# Reading the interface between a minibinder and a methyltransferase

Let's begin on the surface that the binder covers. Our target is a methyltransferase family protein from Sulfolobales, and the patch centres on a proline-rich loop that runs into a short helix. A surface like this presents nonpolar rings alongside polar backbone groups.

Here is the target: MHKHDFRDEFHARLLDPKRKSIEDPEKFIPELLSGNEVVVDMGCGPGYYCPVLEKYSSKLYCVDIDEKALSLAKGRATKDSTVFLNEPATNTSIPSGVVDVVVFSNSFHDMDRESTYKETIRLLKPCGKVIIVDWKKEPTPMGPPLEVRMSRQDYSTIFKDFEIVKEFEPGPYHFGLVMKRKC

And here is the starting minibinder, 94 residues long: SEEEDEAYKIELEDVNEKFDDYFAEVEAEIIASGDKKKLAKLKKLAEDVQKIQYKAFKAAYQGNVPGIRKALGPGISLPQFIEQTVEKVKEILK

Co-folded model of the target and the binder:
Amino acid sequence: MHKHDFRDEFHARLLDPKRKSIEDPEKFIPELLSGNEVVVDMGCGPGYYCPVLEKYSSKLYCVDIDEKALSLAKGRATKDSTVFLNEPATNTSIPSGVVDVVVFSNSFHDMDRESTYKETIRLLKPCGKVIIVDWKKEPTPMGPPLEVRMSRQDYSTIFKDFEIVKEFEPGPYHFGLVMKRKC
Amino acid sequence: SEEEDEAYKIELEDVNEKFDDYFAEVEAEIIASGDKKKLAKLKKLAEDVQKIQYKAFKAAYQGNVPGIRKALGPGISLPQFIEQTVEKVKEILK
Repeated sequence: MHKHDFRDEFHARLLDPKRKSIEDPEKFIPELLSGNEVVVDMGCGPGYYCPVLEKYSSKLYCVDIDEKALSLAKGRATKDSTVFLNEPATNTSIPSGVVDVVVFSNSFHDMDRESTYKETIRLLKPCGKVIIVDWKKEPTPMGPPLEVRMSRQDYSTIFKDFEIVKEFEPGPYHFGLVMKRKC
Repeated sequence: SEEEDEAYKIELEDVNEKFDDYFAEVEAEIIASGDKKKLAKLKKLAEDVQKIQYKAFKAAYQGNVPGIRKALGPGISLPQFIEQTVEKVKEILK
């Protein structure tokens, strides 16, 4: 057996088919996008959401601080127009006011909340949206510890310039929110 | 060494996956039994393990191999962590 880079195997496990039984973006993302939006996948990891977001957007930016994760995400892309940025969610090179939808899939709770919120506001057009997919704030057999999880109310409080316009259930251990910027 | 560090990361991730599967299976059994006291104990233990997994995840995401090793705590080897966790689950199931 040959040596393996731990981060390559780690990221491949994030793409494991068993994850579809926990959360499957193909089942809910198509209903949330029209295909004409400029979308950012903020904290995209190895690109679990990338194929479906790419398919239902006019332009996709995939942002992550982990260079190896982005290499894997790039391998999942099918459009030359998809942009991969090895940058922090708190300060990206994406121009101000050009984004229709920012997606945080299992990622926002790991970020500096205030700085990421400010960057999200900078990116979004008036009336732009945020899609949240995150772990329910209750005991589950897997996932991050309860202390780092965010509830629906936590998101509503932090995203003070937004209103929740849709709630959905991505899987048995997750919740989903669509939040629209007040305009 | 880089090779030893890489092997440790792989072993830790295998352990984490097995714990996730184990806790999910045990939870389902306890739920089916209706024993709310055992369920509460299992959820507390799962939370304690998830804190360790999260520390290791954060360290791995930053390329911080020493941090991955420290996630278990001072003086705790990975085999000891596995044995202690399994023993606690068995005590809950008694």

Two binder helices meet the patch. Helix 1 lies against the target's Pro141 and Met142, while helix 2 follows the target from Pro139 to Val148 and also reaches its Asp110 and Ile65.

Nothing here comes from measurement; every structure and every effect is predicted. Each trial mutates the best design so far, which we call the parent, and is judged against it.

## Trial 1: K51R + Y54M

We start on helix 2. The binder's Lys51 rests on target Pro145, while its Tyr54 lies across target Pro145 and Val148 and hydrogen-bonds to Asp110.

For the K51R + Y54M variant, the predicted binding affinity declines sharply, so we keep the parent. No reliable bound structure emerges. Methionine cannot replace the tyrosine's hydroxyl, which is a plausible cause, but this trial cannot separate the two mutations.

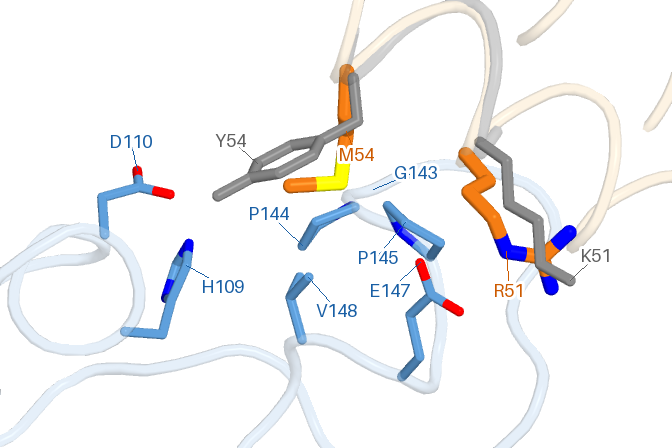
K51R + Y54M is laid onto the parent's pose, with old side chains in gray, new ones in orange, and target residues including Asp110, Pro145 and Val148 in blue. These views use one predicted model apiece and draw its polar contacts as dashes; the text counts only contacts that most of the models share.

## Trial 2: Q50L

The binder's Gln50 hydrogen-bonds to the backbone of target Thr140 and touches Met142, Gly143 and Pro145. Leucine is a nonpolar residue of similar size.

In silico, Q50L should lower affinity for the target substantially, and the parent stays. The variant cannot be placed on the target with confidence. Leucine's side chain makes no hydrogen bonds, so the loop's backbone probably loses a partner it needs.

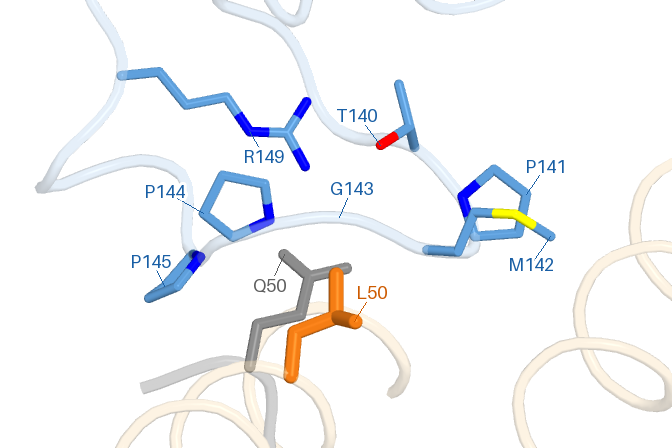
Q50L is shown beside target residues Thr140 to Pro145 and Arg149.

## Trial 3: E47D + Y61F

These positions lie far apart on helix 2. The binder's Glu47 touches target Pro145 and Leu146 and hydrogen-bonds to the Leu146 backbone. Its Tyr61 leans on target Ile65.

The E47D + Y61F form of the binder is predicted to grip the target far more tightly, and it becomes the parent.

Notice that the binder shifts. Its Asp47 keeps the backbone bond with a shorter side chain, and its Phe61 now sits on target Phe6 and Arg7, with a backbone hydrogen bond to Arg7. Helix 1 gains contacts with the target's Asp5, Phe6 and Glu9. Better engagement of this N-terminal region may explain the gain, though we can't credit either mutation alone.

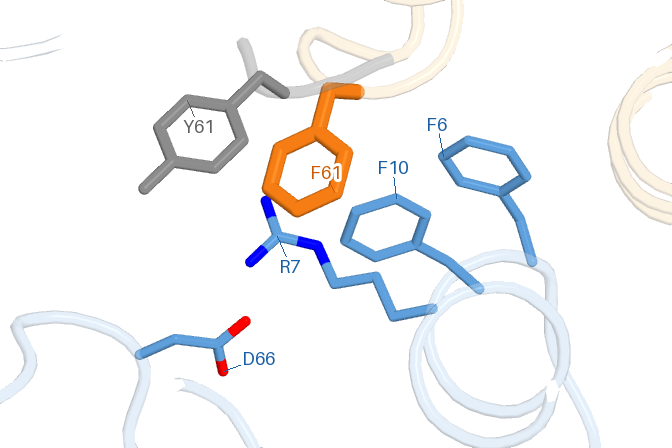
Y61F is shown near target Phe6, Arg7, Phe10 and Asp66, with the old binder laid onto the new pose.

## Trial 4: A46M

Ala46, on the binder's helix 2, only grazes target Thr140. Methionine is much longer and can bend to follow a surface.

For the A46M variant, the computed binding affinity improves, and we carry the mutation forward. The new side chain stretches along target Pro139, Thr140 and Pro141, and the binder's Gln50 gains a hydrogen bond to the Pro141 backbone. Some helix 1 contacts are lost, but filling the space beside the loop seems to outweigh that.

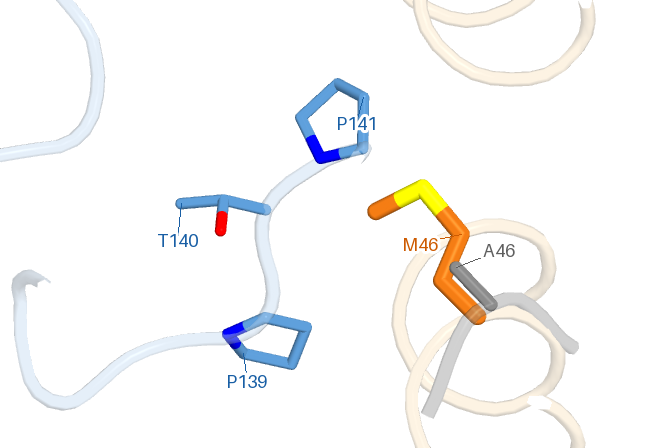
A46M is shown with target Pro139, Thr140 and Pro141.

## Trial 5: E13L

Now we cross to helix 1. The binder's Glu13 touches target Phe6 and Arg13 and makes a backbone hydrogen bond to that arginine.

In silico, E13L should raise affinity for the target, so it joins the parent. The leucine nestles among target Phe6, Glu9, Phe10 and Arg13. With aromatic rings and an acid for neighbours, this position probably suits a hydrocarbon better than a carboxylate, which is costly to take out of water.

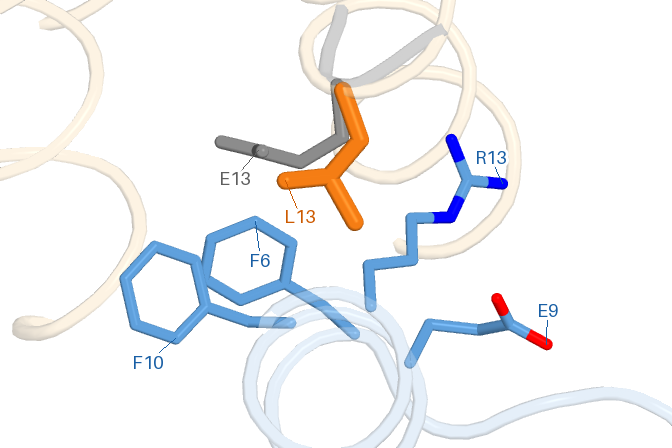
E13L is shown among target Phe6, Glu9, Phe10 and Arg13.

## Trial 6: Y54V

The binder's Tyr54 still bonds to target Asp110 and covers Pro145 and Val148. This time it changes alone, to a small, branched residue.

The Y54V form is expected to grip the target far less tightly, and we set it aside. There is no trustworthy pose to inspect. Valine, like methionine before it, lacks both ring and hydroxyl, which suggests that the tyrosine's packing, its hydrogen bond or both matter greatly.

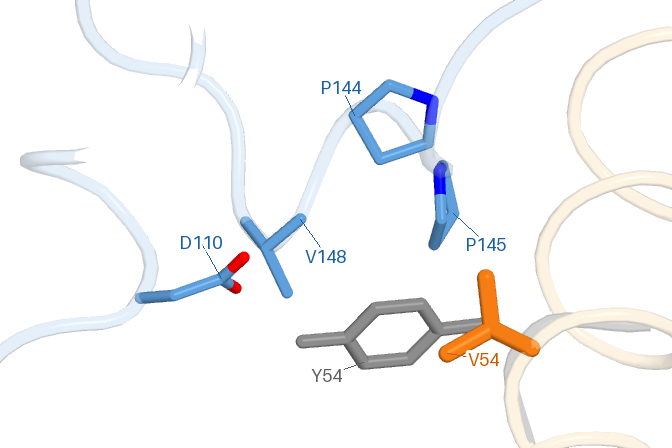
Y54V is laid onto the parent's pose beside target Asp110, Pro144, Pro145 and Val148.

## Trial 7: M46Q + A60W

The binder's Met46 lines target Pro139, Thr140 and Pro141, and its Ala60 sits against target Phe6. One mutation adds polarity and the other adds bulk.

For the M46Q + A60W variant, the modelled affinity declines steeply, and the parent stands. The complex is too uncertain for us to read contacts. Glutamine may suit the prolines poorly, or tryptophan may crowd the target's Phe6, or both.

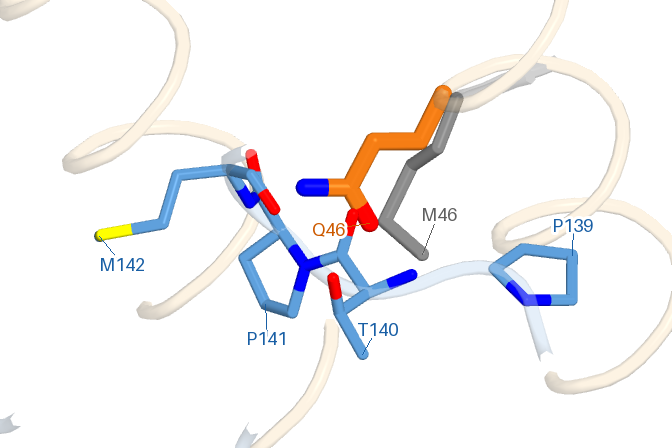
M46Q is laid onto the parent's pose next to target Pro139 to Met142.

## Trial 8: K9R

Lys9, on the binder's helix 1, lies against target Phe6. Arginine retains its positive charge.

In silico, K9R should not appreciably alter affinity, so lysine stays. The arginine meets the same ring, presumably in much the same way. The binder's Glu6 also picks up contacts with target Asp5 and Phe6, without evident benefit.

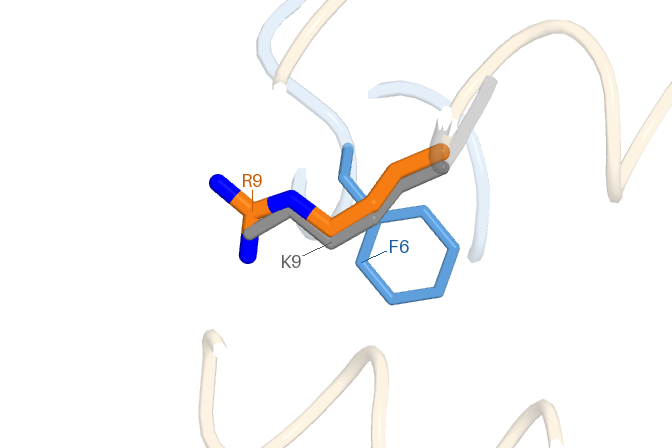
K9R is shown beside target Phe6.

## Trial 9: E27L

Farther along helix 1, the binder's Glu27 touches target Pro141. Here we trade an acid for a hydrocarbon.

The E27L form is predicted to grip the target about as tightly, and the parent is unchanged. Leucine touches that same proline and nothing new, which may be why this swap does less here than at binder position 13.

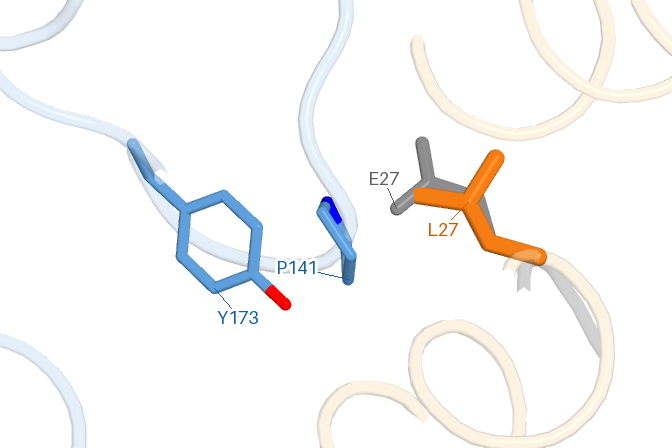
E27L is shown with target Pro141 and Tyr173.

## Trial 10: K51I

We return to the binder's Lys51, which rests on target Pro145, and remove its charge.

For the K51I variant, the predicted affinity holds steady, and we keep lysine. Isoleucine rests on the same proline, and the binder's Phe61 gains a backbone hydrogen bond to target Arg7. The charge seems dispensable, which points toward Y54M as the trouble in trial 1, though it doesn't clear arginine.

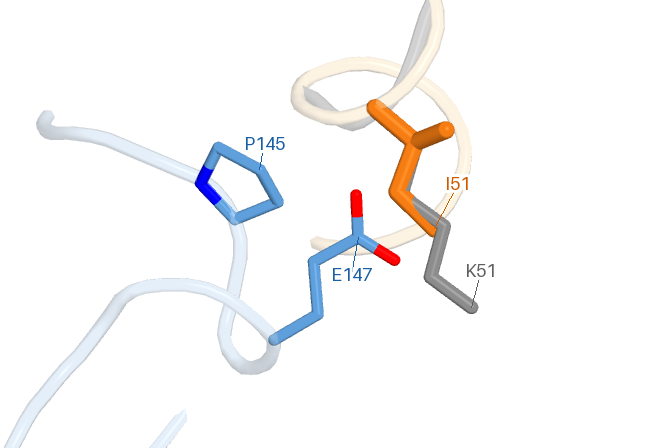
K51I is shown near target Pro145 and Glu147.

## Trial 11: D20N

Asp20, on the binder's helix 1, contacts target Met142. Asparagine has nearly the same shape but is neutral.

In silico, D20N should leave affinity about where it is, and the parent remains. The contact persists, so it probably doesn't depend on the charge.

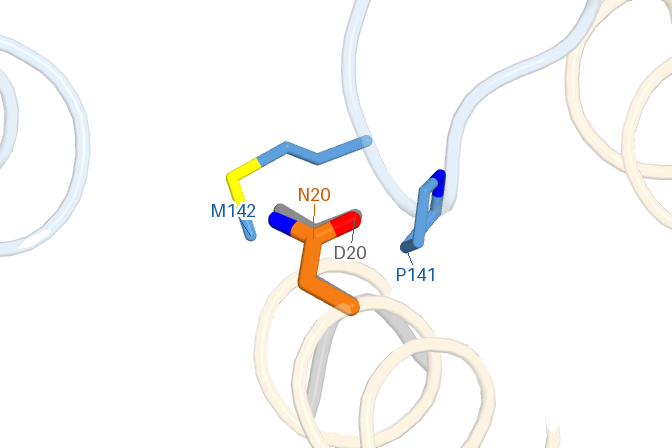
D20N is shown with target Pro141 and Met142.

## Trial 12: E3R

Near the start of helix 1, the binder's Glu3 has no consistent contact with the target. This mutation reverses its charge.

The E3R form is expected to grip about as tightly as the parent, which we retain. Arginine finds no lasting partner either, as we would expect of a position outside the interface.

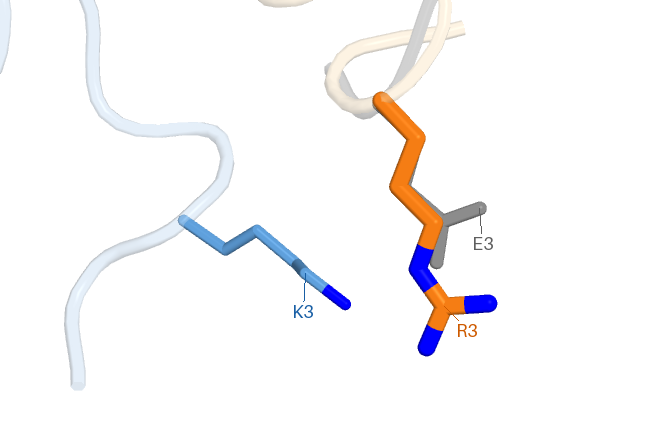
E3R is shown with target Lys3.

## Trial 13: D14E

The binder's Asp14, on helix 1, forms a salt bridge with target Arg13. Glutamate extends the acid by one carbon.

For the D14E variant, the computed affinity is essentially level, so aspartate stays. The glutamate only brushes the arginine. This particular bridge may contribute little, as is common for charge pairs exposed to water.

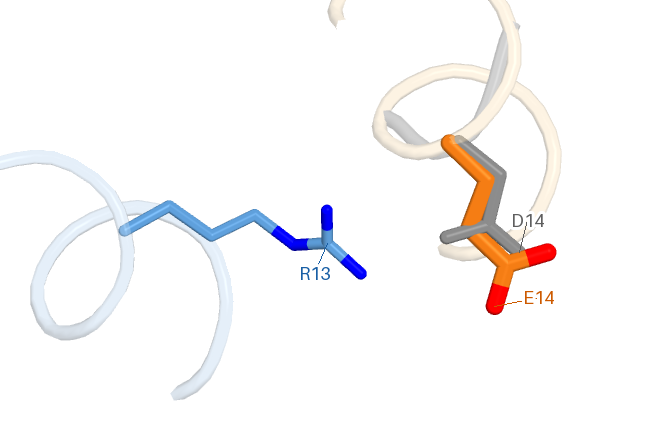
D14E is shown beside target Arg13.

## Trial 14: L13E + A24L

Both mutations fall on helix 1. The binder's Leu13 sits among target Phe6, Glu9, Phe10 and Arg13, and its Ala24 touches target Pro141.

In silico, L13E + A24L should lower affinity for the target, and neither mutation is kept. The binder's Leu24 reaches target Pro141, Met142 and Tyr173, while its Glu13 keeps the same neighbours and forms a salt bridge with target Arg13.

But watch the other charges. That arginine gains the binder's Asp20 as a partner and loses its Asp14 and Glu17, and Asp14 ends up near the like charge of target Glu9. Given trial 5, restoring the glutamate is the likelier culprit, though the effect of A24L alone is unknown.

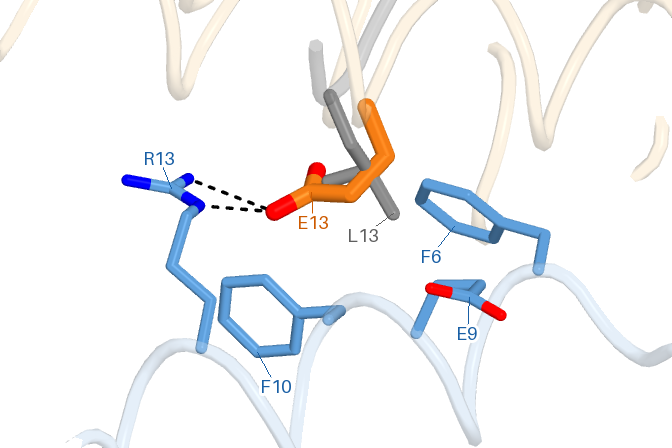
L13E is shown among target Phe6, Glu9, Phe10 and Arg13.

## Trial 15: K43M

On helix 2, the binder's Lys43 lies against target Pro139 and hydrogen-bonds to its backbone. Methionine is also long, but has no amine.

The K43M form is modelled as gripping about equally tightly, and we stay with the parent. Methionine keeps the contact and loses the hydrogen bond, suggesting that this bond adds little.

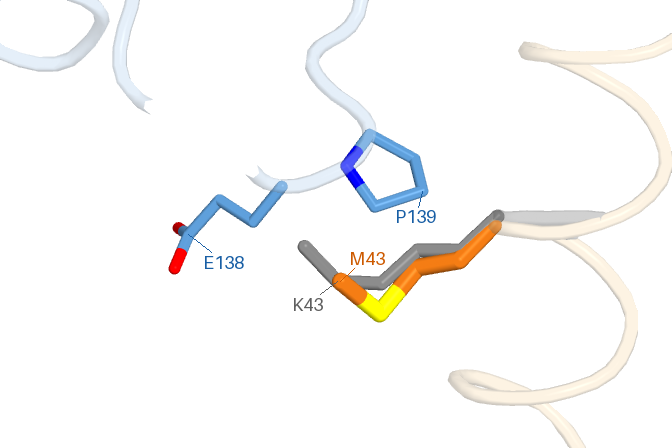
K43M is shown with target Glu138 and Pro139.

## Trial 16: F61M

The binder's Phe61 now touches target Phe6, Arg7 and Phe10. We exchange its ring for a flexible chain.

For the F61M variant, the predicted affinity hardly moves, so phenylalanine remains. Methionine still meets target Phe6 and Arg7, though it misses Phe10. A sizeable nonpolar side chain may be enough here.

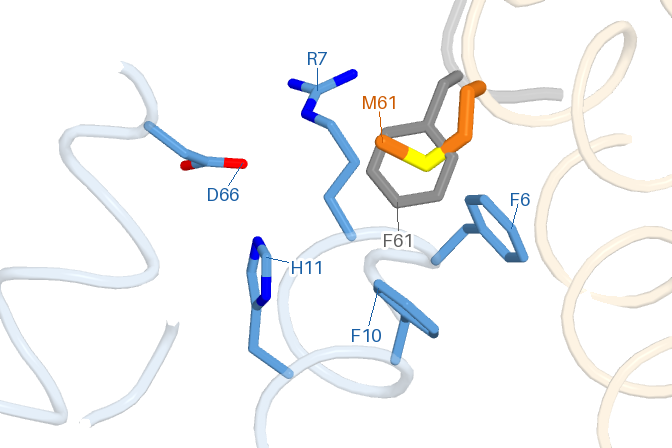
F61M is shown near target Phe6, Arg7, Phe10, His11 and Asp66.

## Trial 17: F19Y + Q50I

The binder's Phe19, on helix 1, just skims target Pro141. Its Gln50 hydrogen-bonds to the backbone of target Thr140 and Pro141 and touches Pro145.

In silico, F19Y + Q50I should lower affinity, and the parent stays. The new tyrosine remains peripheral. The isoleucine lies against target Met142, Pro144 and Pro145 without the hydrogen bonds, and the binder's Lys51 loses touch with Pro145. The mutations aren't separated here, but together with Q50L the result suggests that nonpolar packing cannot replace the glutamine's amide.

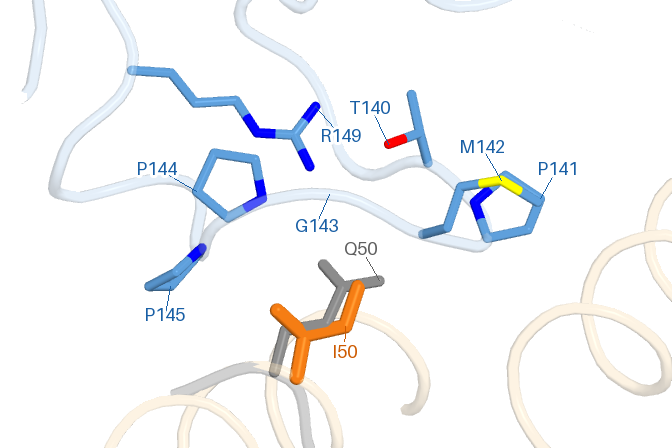
Q50I is shown beside target residues Thr140 to Pro145 and Arg149.

## E13L + A46M + E47D + Y61F: what this target asks of a binder

The best design of the series is the one from trial 5: SEEEDEAYKIELLDVNEKFDDYFAEVEAEIIASGDKKKLAKLKKLMDDVQKIQYKAFKAAFQGNVPGIRKALGPGISLPQFIEQTVEKVKEILK

It is predicted to bind far better than the start, and its interface is modelled with confidence.

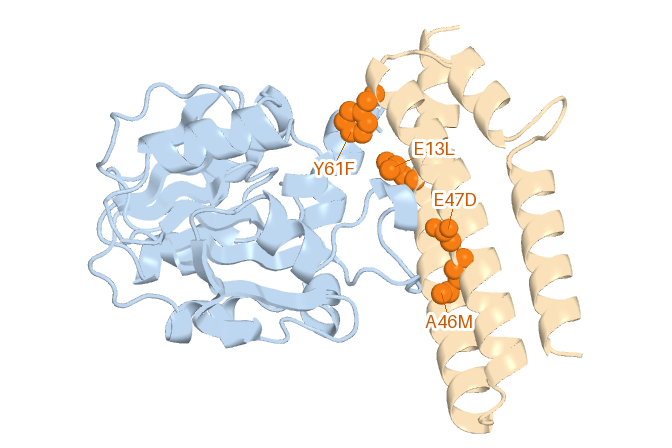
The whole final complex is shown with the target in pale blue, the binder in pale orange, and the side chains of E13L + A46M + E47D + Y61F as orange spheres.

So what do the predictions favor? Around the proline-rich loop, they favor side chains that both pack and hydrogen-bond: the binder's Gln50 for the loop backbone, and its Tyr54 for target Asp110, Pro145 and Val148. Methionine at binder position 46 adds cover along the loop. At 47, either acid reaches the target's Leu146 backbone, and aspartate is favored only as tested together with Y61F.

At the target's N-terminal helix, they favor nonpolar partners for Phe6 and Phe10: leucine at binder position 13, and phenylalanine or methionine at 61. Binder positions 3, 9, 14, 20, 27, 43 and 51 each tolerate the one substitution tried, without clear gain.

The predictions argue against aliphatic replacements for the binder's Gln50 or Tyr54, an acid at position 13, and the pairing M46Q + A60W. They favor adding nonpolar contact where prolines and aromatic rings can receive it, while leaving the central hydrogen bonds in place.